Scientist: The target is a Knr4/Smi1-like domain-containing protein from Enterobacterales.

Target sequence: MEKQDLIDQLNEVEKIIHTSLPSEYKRFMIENVKDSYSYEIERANGGQLYVFNCFDLLERNNTYTIQSVEPDVLLIGQDGDLGYFLNLRKGTDEIYSLDLGALGSLDMDKESNSIFRL

Starting binder: MEEREELEKYLKKMEEYKDEFDEQIEKYKDREEKRYKKLKEKLSLKTFVKFMKRMYNILKENIDRIRKSKYDKIEFKVYGNPVYAAKEFLKELE

Modelled complex:
């Protein structure tokens, strides 16, 4: 997979969602996740966060109906039932988490200032 | 008021898929029970029924996709651990 293909796909995602993705998130996607179907971040608490690649990103959000409930968040990965999100209204690289079933019912928890610090 | 009956309904629906997740449920049991205990404390019964409905739909969609695909390169950890919290709610109603 060429780096330009990843950049082009992220640009396409931004067009579809009508907003820019945060810069550190995009860099992480291009440099680390690439086209992997199984990229994992091992969390300090022993959890395993699966990060969606840029080609699966919108399909996963559609399948989980994220934007129907919270139009300004983007699901970027999951550890089982626990979803990890960007807040597109803020536009920052901060990463949040919340159980997928609790979306729209509870506030999200802030996990880090950047996907690089998960 | 029928919130108990709805909760029992979705508990039963979630349990229909437990064989799909028994290994994962056991592997992460302690962590997930603690997490869902905290979640239960934040939700009313009515809101928890909505939670169960949403989790059931998510679970069903992921399982249906895995079953249809001979070629699934995405590993999802889907836990039926809302079952623990649902059972705790039901005990409180008795």
């Amino acid at each position: 997979m060429e780096k330009q293909d990843l950049i082009d796909q992220l640009n396409e995602v931004e067009k579809i969602i009508h907003t820019s993705l945060p810069s550190e998130y995009k860099r992480f996607m291009i440099e680390n996740v690439k086209d992997s179907y199984s990229y994992e971040i091992e969390r300090a608490n022993g959890g395993q966060l699966y990060v969606f690649n840029c080609f699966d990103l919108l399909e996963r959000n559609n399948t989980y109906t994220i934007q129907s409930v919270e139009p300004d968040v983007l699901l970027i990965g999951q550890d089982g039932d626990l979803g990890y999100f960007l807040n597109l209204r803020k536009g920052t690289d901060e990463i949040y988490s919340l159980d997928l079933g609790a979306l729209g019912s509870l506030d999200m928890d802030k996990e880090s200032n950047s996907i690089f610090r998960l | 008021m029928e919130e108990r009956e709805e909760l029992e309904k979705y508990l039963k629906k979630m349990e229909e898929y437990k064989d799909e997740f028994d290994e994962q449920i056991e592997k992460y049991k302690d962590r997930e029970e603690k997490r869902y205990k905290k979640l239960k404390e934040k939700l009313s019964l009515k809101t928890f029924v909505k939670f169960m409905k949403r989790m059931y739909n998510i679970l069903k969609e992921n399982i249906d996709r895995i079953r249809k695909s001979k070629y699934d390169k995405i590993e999802f950890k889907v836990y039926g651990n809302p079952v623990y919290a649902a059972k705790e709610f039901l005990k409180e109603l008795e």

All structures and effects of changes here are computed predictions, not measurements.

What happens in the first trial, R54S+M55H+F76H+K77M?

Colleague: Binder R54 hydrogen-bonds to target T65 and the backbone of Y64 and L100. M55 rests against target D81, L100 and G101, K77 against Y50, and F76 has no steady partner. The modelled interaction gets much weaker, with no reliable placement. Losing the contacts of R54 and M55 is a plausible cause.

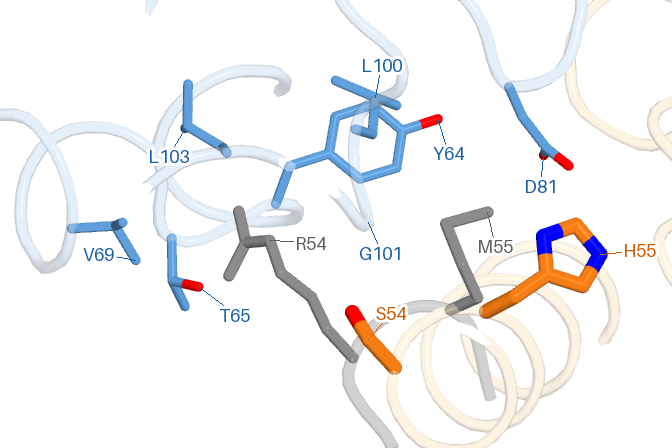
R54S+M55H near target Y64, T65 and L100, with old side chains gray, new ones orange and target residues blue. Each close-up shows one of several predicted models, with close polar atoms joined by dashes; the text goes by what most predictions agree on, which may be fewer bonds.

Scientist: And F51I+R65P+K73V+Y79R?

Colleague: Binder F51 covers target D99, G101 and A102, R65 bonds with E59 and T63, K73 grazes Y37, and Y79 meets D81. This is a poorer predicted binder. The pose shifts: I51 slides toward target L106, R79 pairs with D79, and P65 and V73 hold nothing. Proline may also disturb the second helix.

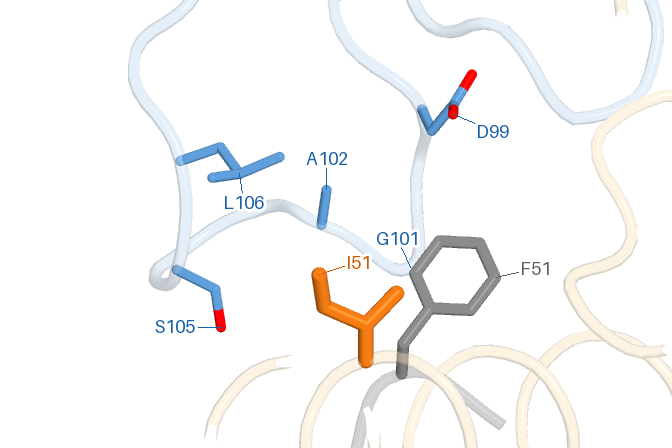
F51I beside target D99, G101, A102 and L106.

Scientist: What about R54K+R65A?

Colleague: Both arginines supply the polar contacts just described, and the calculation disfavors replacing them. K54 keeps target G101 and reaches the L103 backbone but drops the original hydrogen bonds, while A65 loses contact. Positive charge alone may not replace arginine's branched hydrogen-bonding group.

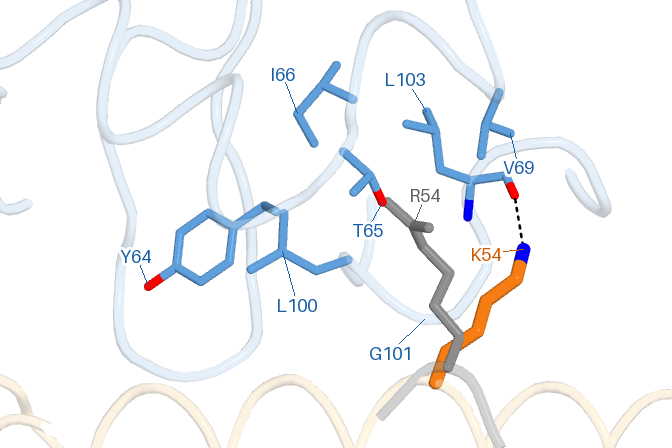
R54K among target Y64, T65, L100 and L103.

Scientist: How does E2S+Y28N+R65K+I74L fare?

Colleague: Only R65 has steady contacts, bonding with target E59 and T63 beside the like-charged R60. The modelled interaction gets stronger, making this the incumbent. K65 only brushes those residues, the L74 backbone hydrogen-bonds to target Y50, and binder K42 gains a salt bridge to D109. The new bonds or eased repulsion could explain it.

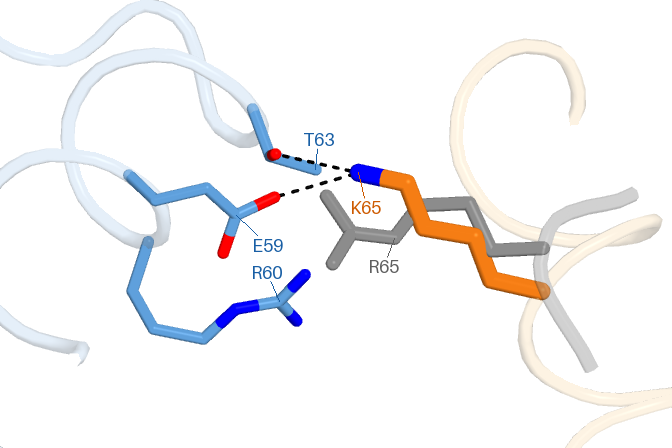
R65K beside target E59, R60 and T63.

Scientist: From there, L39N+F51Y+G80S?

Colleague: Binder L39 and G80 skim target L106 and D81, respectively, and F51 covers its usual patch. Predicted binding is about unchanged, so the incumbent stays. Y51 keeps the packing and adds a hydrogen bond to target D99, suggesting that either ring fits.

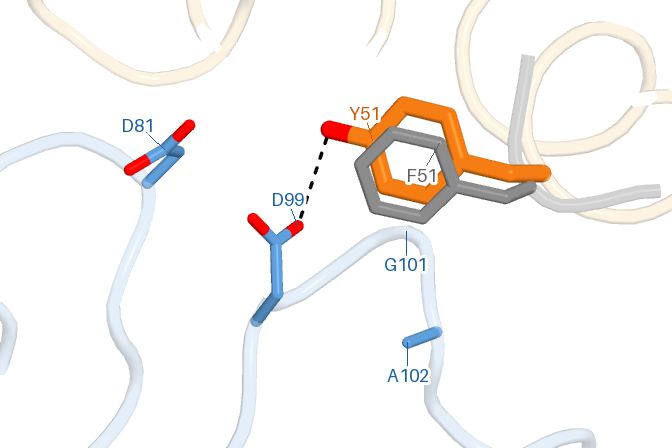
F51Y against target D99, G101 and A102.

Scientist: What does M55R+I58W do?

Colleague: Binder M55 lies against target L100 and G101, and I58 against Y64. The pair is predicted to diminish binding sharply, leaving no dependable pose. This largely nonpolar patch may not accept the charge, the bulk, or both.

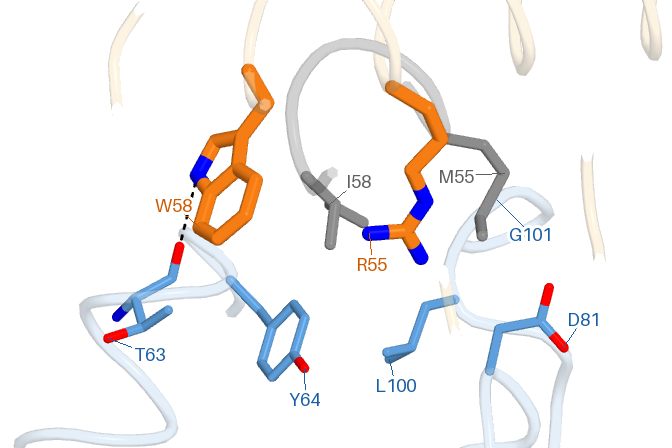
M55R+I58W near target Y64, L100 and G101.

Scientist: And R35Y+R54M+Y79K?

Colleague: Binder R35 forms salt bridges with target D81 and D99, R54 holds its hydrogen bonds, and Y79 touches target D79. The calculation strongly disfavors this, and cannot place the binder confidently. Tyrosine and methionine cannot reproduce the arginines' bonding, which probably matters.

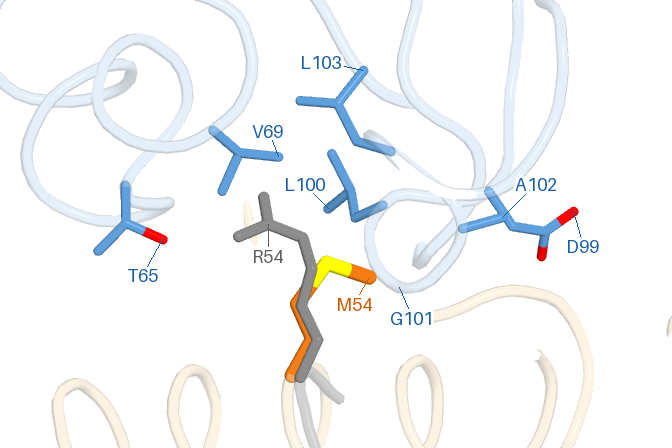
R54M laid onto the earlier pose, near target T65, L100 and G101.

Scientist: What of R31Y+R54W+M55Q+F76T?

Colleague: Binder R31 pairs with target D79, R54 and M55 meet L100 and G101, and F76 now contacts Y64 and Q78. The result is a much poorer predicted binder. Y31 trades the salt bridge for a hydrogen bond and packing, W54 packs without hydrogen bonds, and Q55 and T76 disengage. Ring packing apparently cannot cover those losses.

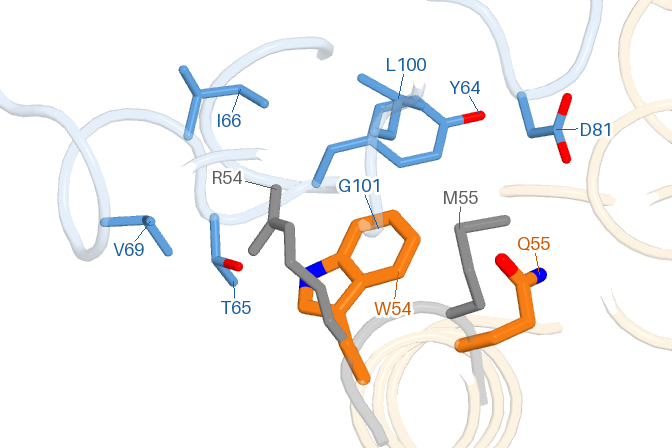
R54W+M55Q near target Y64, L100 and G101.

Scientist: How about R35H+R54L+E75L+G80Y?

Colleague: Both arginines have their usual partners, binder E75 leans on target Y50, and G80 skims D81. The modelled interaction weakens greatly, with no trustworthy pose. Lost arginine bonds are again suspects, though a ring replacing glycine could also crowd the interface.

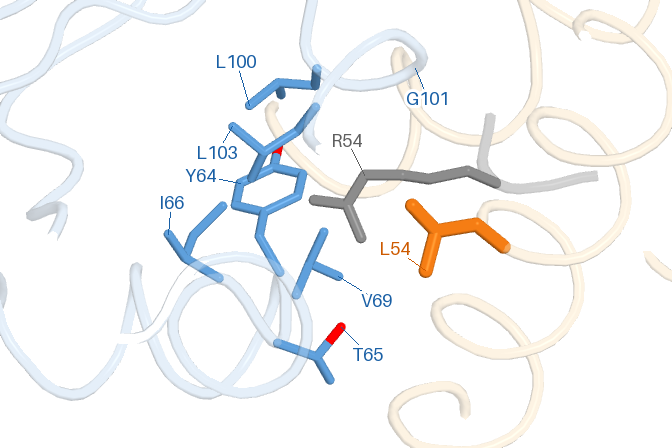
R54L near target Y64, T65 and L100.

Scientist: And I58Y+K65W+E75Y+Y79R?

Colleague: Binder I58, E75 and Y79 touch target Y64, Y50 and D79, respectively, while K65 brushes the E59 area. This is heavily disfavored, and no clear pose emerges. Three new rings may be too bulky, but no contacts are available to confirm that.

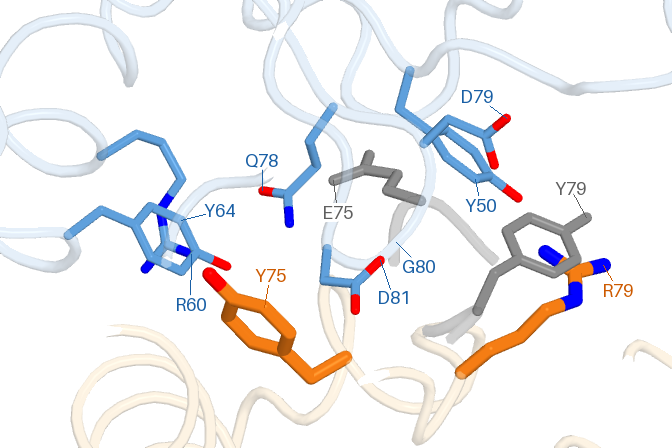
E75Y+Y79R laid onto the earlier pose, near target Y50, R60 and D79.

Scientist: What comes of F51P+K65M?

Colleague: Binder F51 covers target D99, G101 and A102, whereas K65 makes only glancing contact. Predicted binding falls steeply. M65 is similarly peripheral, but P51 hardly reaches its patch. Proline probably costs both ring packing and helix stability.

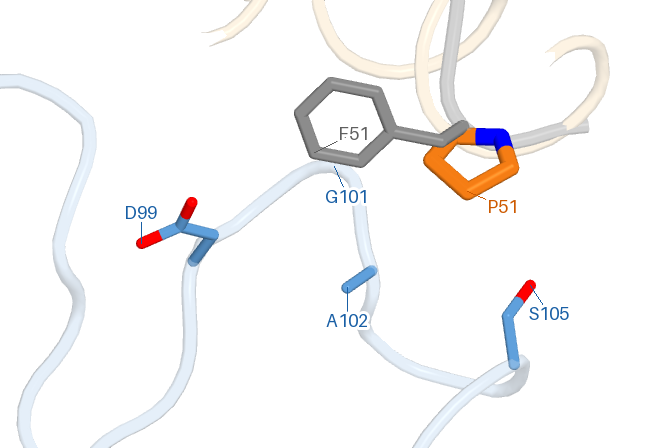
F51P near target D99, G101 and A102.

Scientist: And R54F+L74F?

Colleague: Binder R54 bonds to target Y64, T65 and L100, and the L74 backbone to Y50. The modelled interaction gets far weaker. F54 lies against target V69, L100 and G101, and F74 against Y50. Both exchange hydrogen bonds for packing, apparently a poor trade.

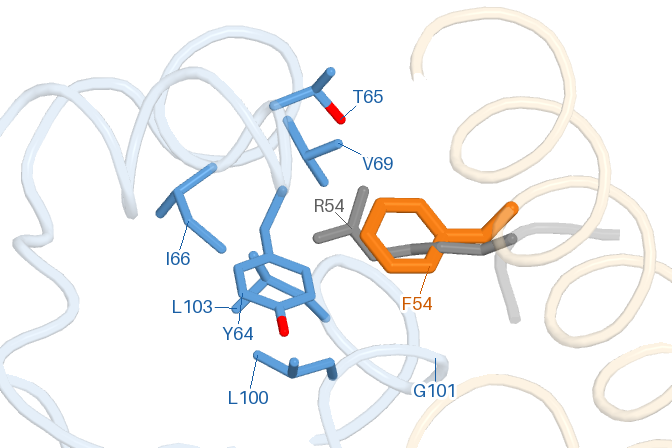
R54F among target V69, L100 and G101.

Scientist: What about K50Q+R54F+E75Y?

Colleague: Binder K50 grazes target G101 and S105, R54 has the same bonds, and E75 touches target Y50. This is a far poorer predicted binder, without a settled pose. Sharing R54F with the previous trial points to that change, without isolating it.

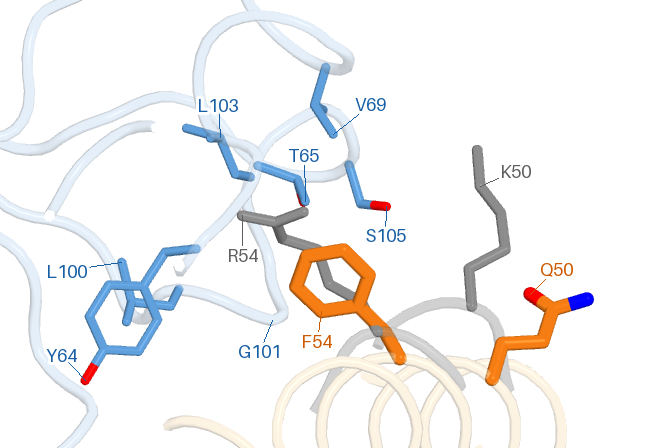
R54F+K50Q near target L100, G101 and S105.

Scientist: How does R35E+L43I+R54S+M55F do?

Colleague: Binder R35 pairs with target D81 and D99, L43 touches L106, and R54 and M55 meet L100 and G101. The calculation strongly disfavors it and finds no convincing placement. E35 would face two acidic residues, probably compounding the loss of R54.

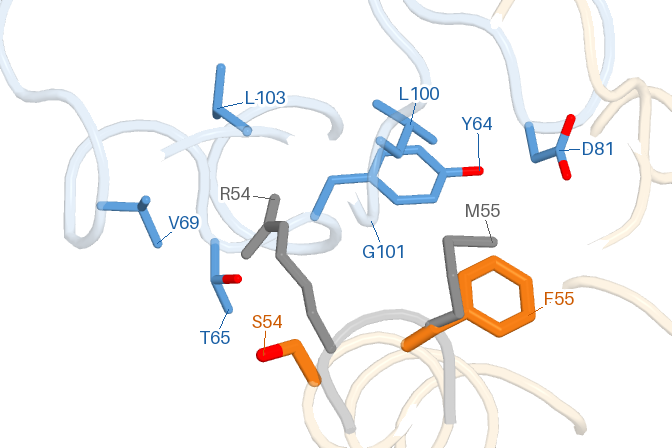
R54S+M55F laid onto the earlier pose, near target Y64, L100 and G101.

Scientist: And E75D+N81L?

Colleague: Binder E75 rests on target Y50, and N81 has no steady partner. The pair is predicted to boost binding greatly and becomes the incumbent. In a shifted pose, D75 forms a salt bridge with target R60 and a hydrogen bond with Y64, while L81 lies against target D81. Binder R31 gains bonds to target D81 and the D79 backbone. The shift seems to match charges better, though neither change can take sole credit.

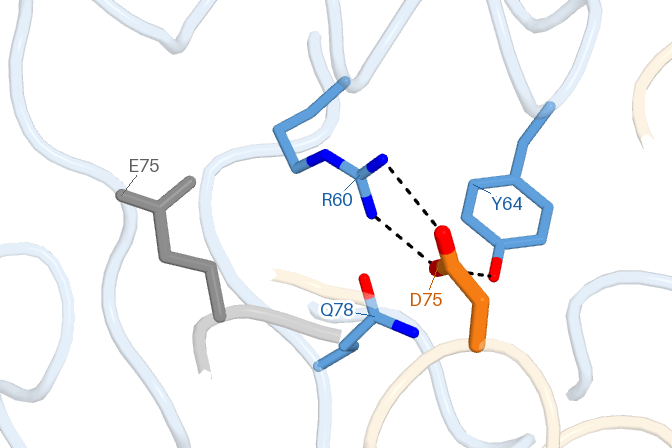
E75D near target R60, Y64 and Q78, with the old binder laid onto the new pose.

Scientist: On that design, I58F+K70H+L74R?

Colleague: Binder I58 touches target Y64, K70 meets Y37 and pairs with D56, and L74 contacts Y50 and Q78. The modelled interaction gets much weaker. F58 keeps its partner, but H70 loses the salt bridge and R74 loses Q78. Binder R54 also releases target T65, so the disruption appears to spread.

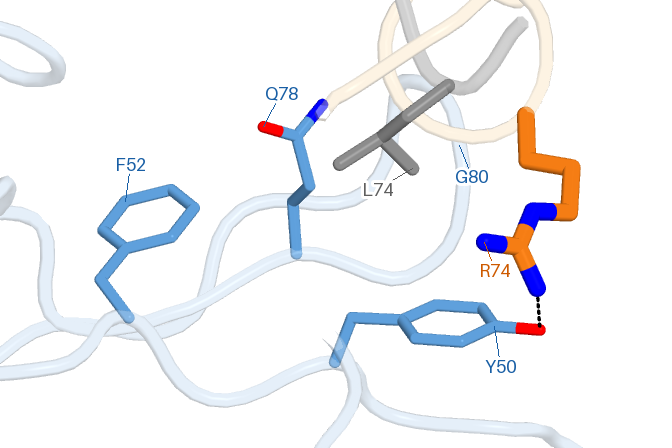
L74R near target Y50, F52 and Q78.

Scientist: What does P82M+Y84F do?

Colleague: Neither residue steadily touches the target. The calculation is essentially indifferent, and the incumbent stays. The replacements also stay clear, and gains and losses elsewhere may cancel.

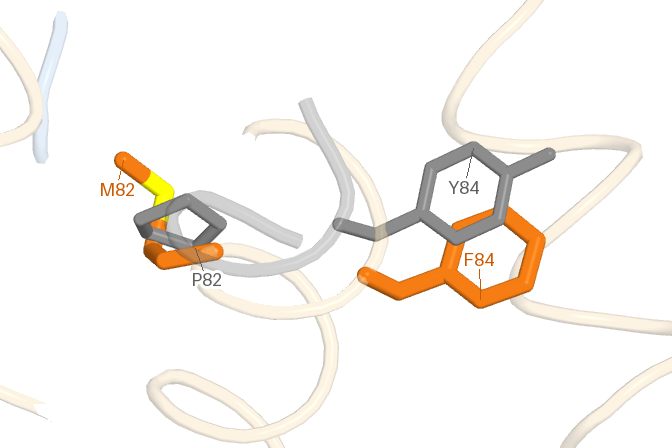
P82M+Y84F, with no target residue close enough to draw.

Scientist: And D22E+K87R+L93E?

Colleague: These also lack steady target contacts. The variant is a better predicted binder and becomes the incumbent. The new residues gain no partners, and binder F51 loses its contact with target D99, so the contacts do not explain the improvement.

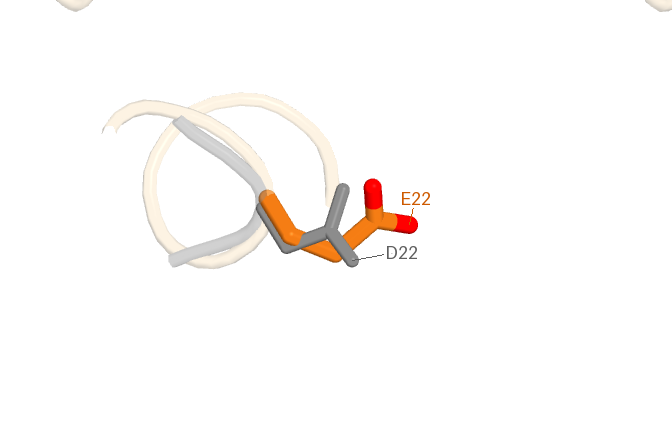
D22E, with no target residue close enough to draw.

Scientist: Which design is best overall?

Colleague: That one, carrying E2S+Y28N+R65K+I74L, E75D+N81L and D22E+K87R+L93E. It is a far better predicted binder than the start, with a confidently modelled interface.

Final binder: MSEREELEKYLKKMEEYKDEFEEQIEKNKDREEKRYKKLKEKLSLKTFVKFMKRMYNILKENIDKIRKSKYDKLDFKVYGLPVYAAREFLKEEE

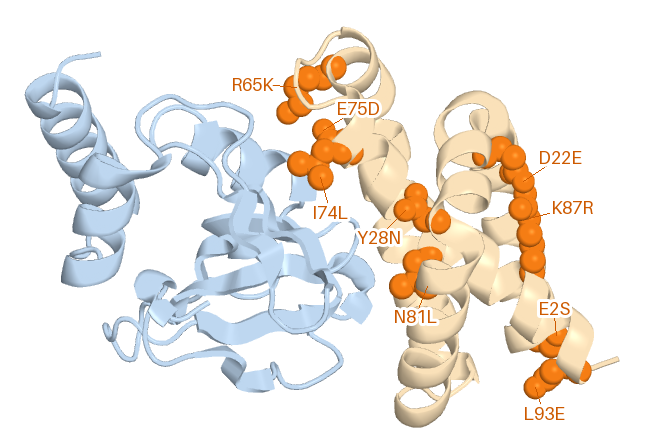
The final complex, with the target pale blue, the binder pale orange and side chains differing from the start as orange spheres.

Scientist: So what does this target want from a binder?

Colleague: The predictions favor arginine at binder position 54, hydrogen-bonding to target T65 and the Y64 and L100 backbone. Every trial replacing it loses ground, though always alongside other changes. Around it, they favor an aromatic ring at 51 and moderately sized nonpolar residues at 55, 58, 74 and 78, covering target G101, A102, Y64, Y50 and L100.

They also favor matched charges. Binder R31 and R35 face the target's acidic D79, D81 and D99, while K42, K65 and K70 pair with target D109, E59 and D56, respectively. The largest gain comes with binder D75 facing target R60, together with leucine at 81.

Since changes come in groups, the warnings are inferences: avoid proline in the second helix, trading hydrogen bonds or salt bridges for bulk, large rings at 58, and polar or bulky replacements at 55.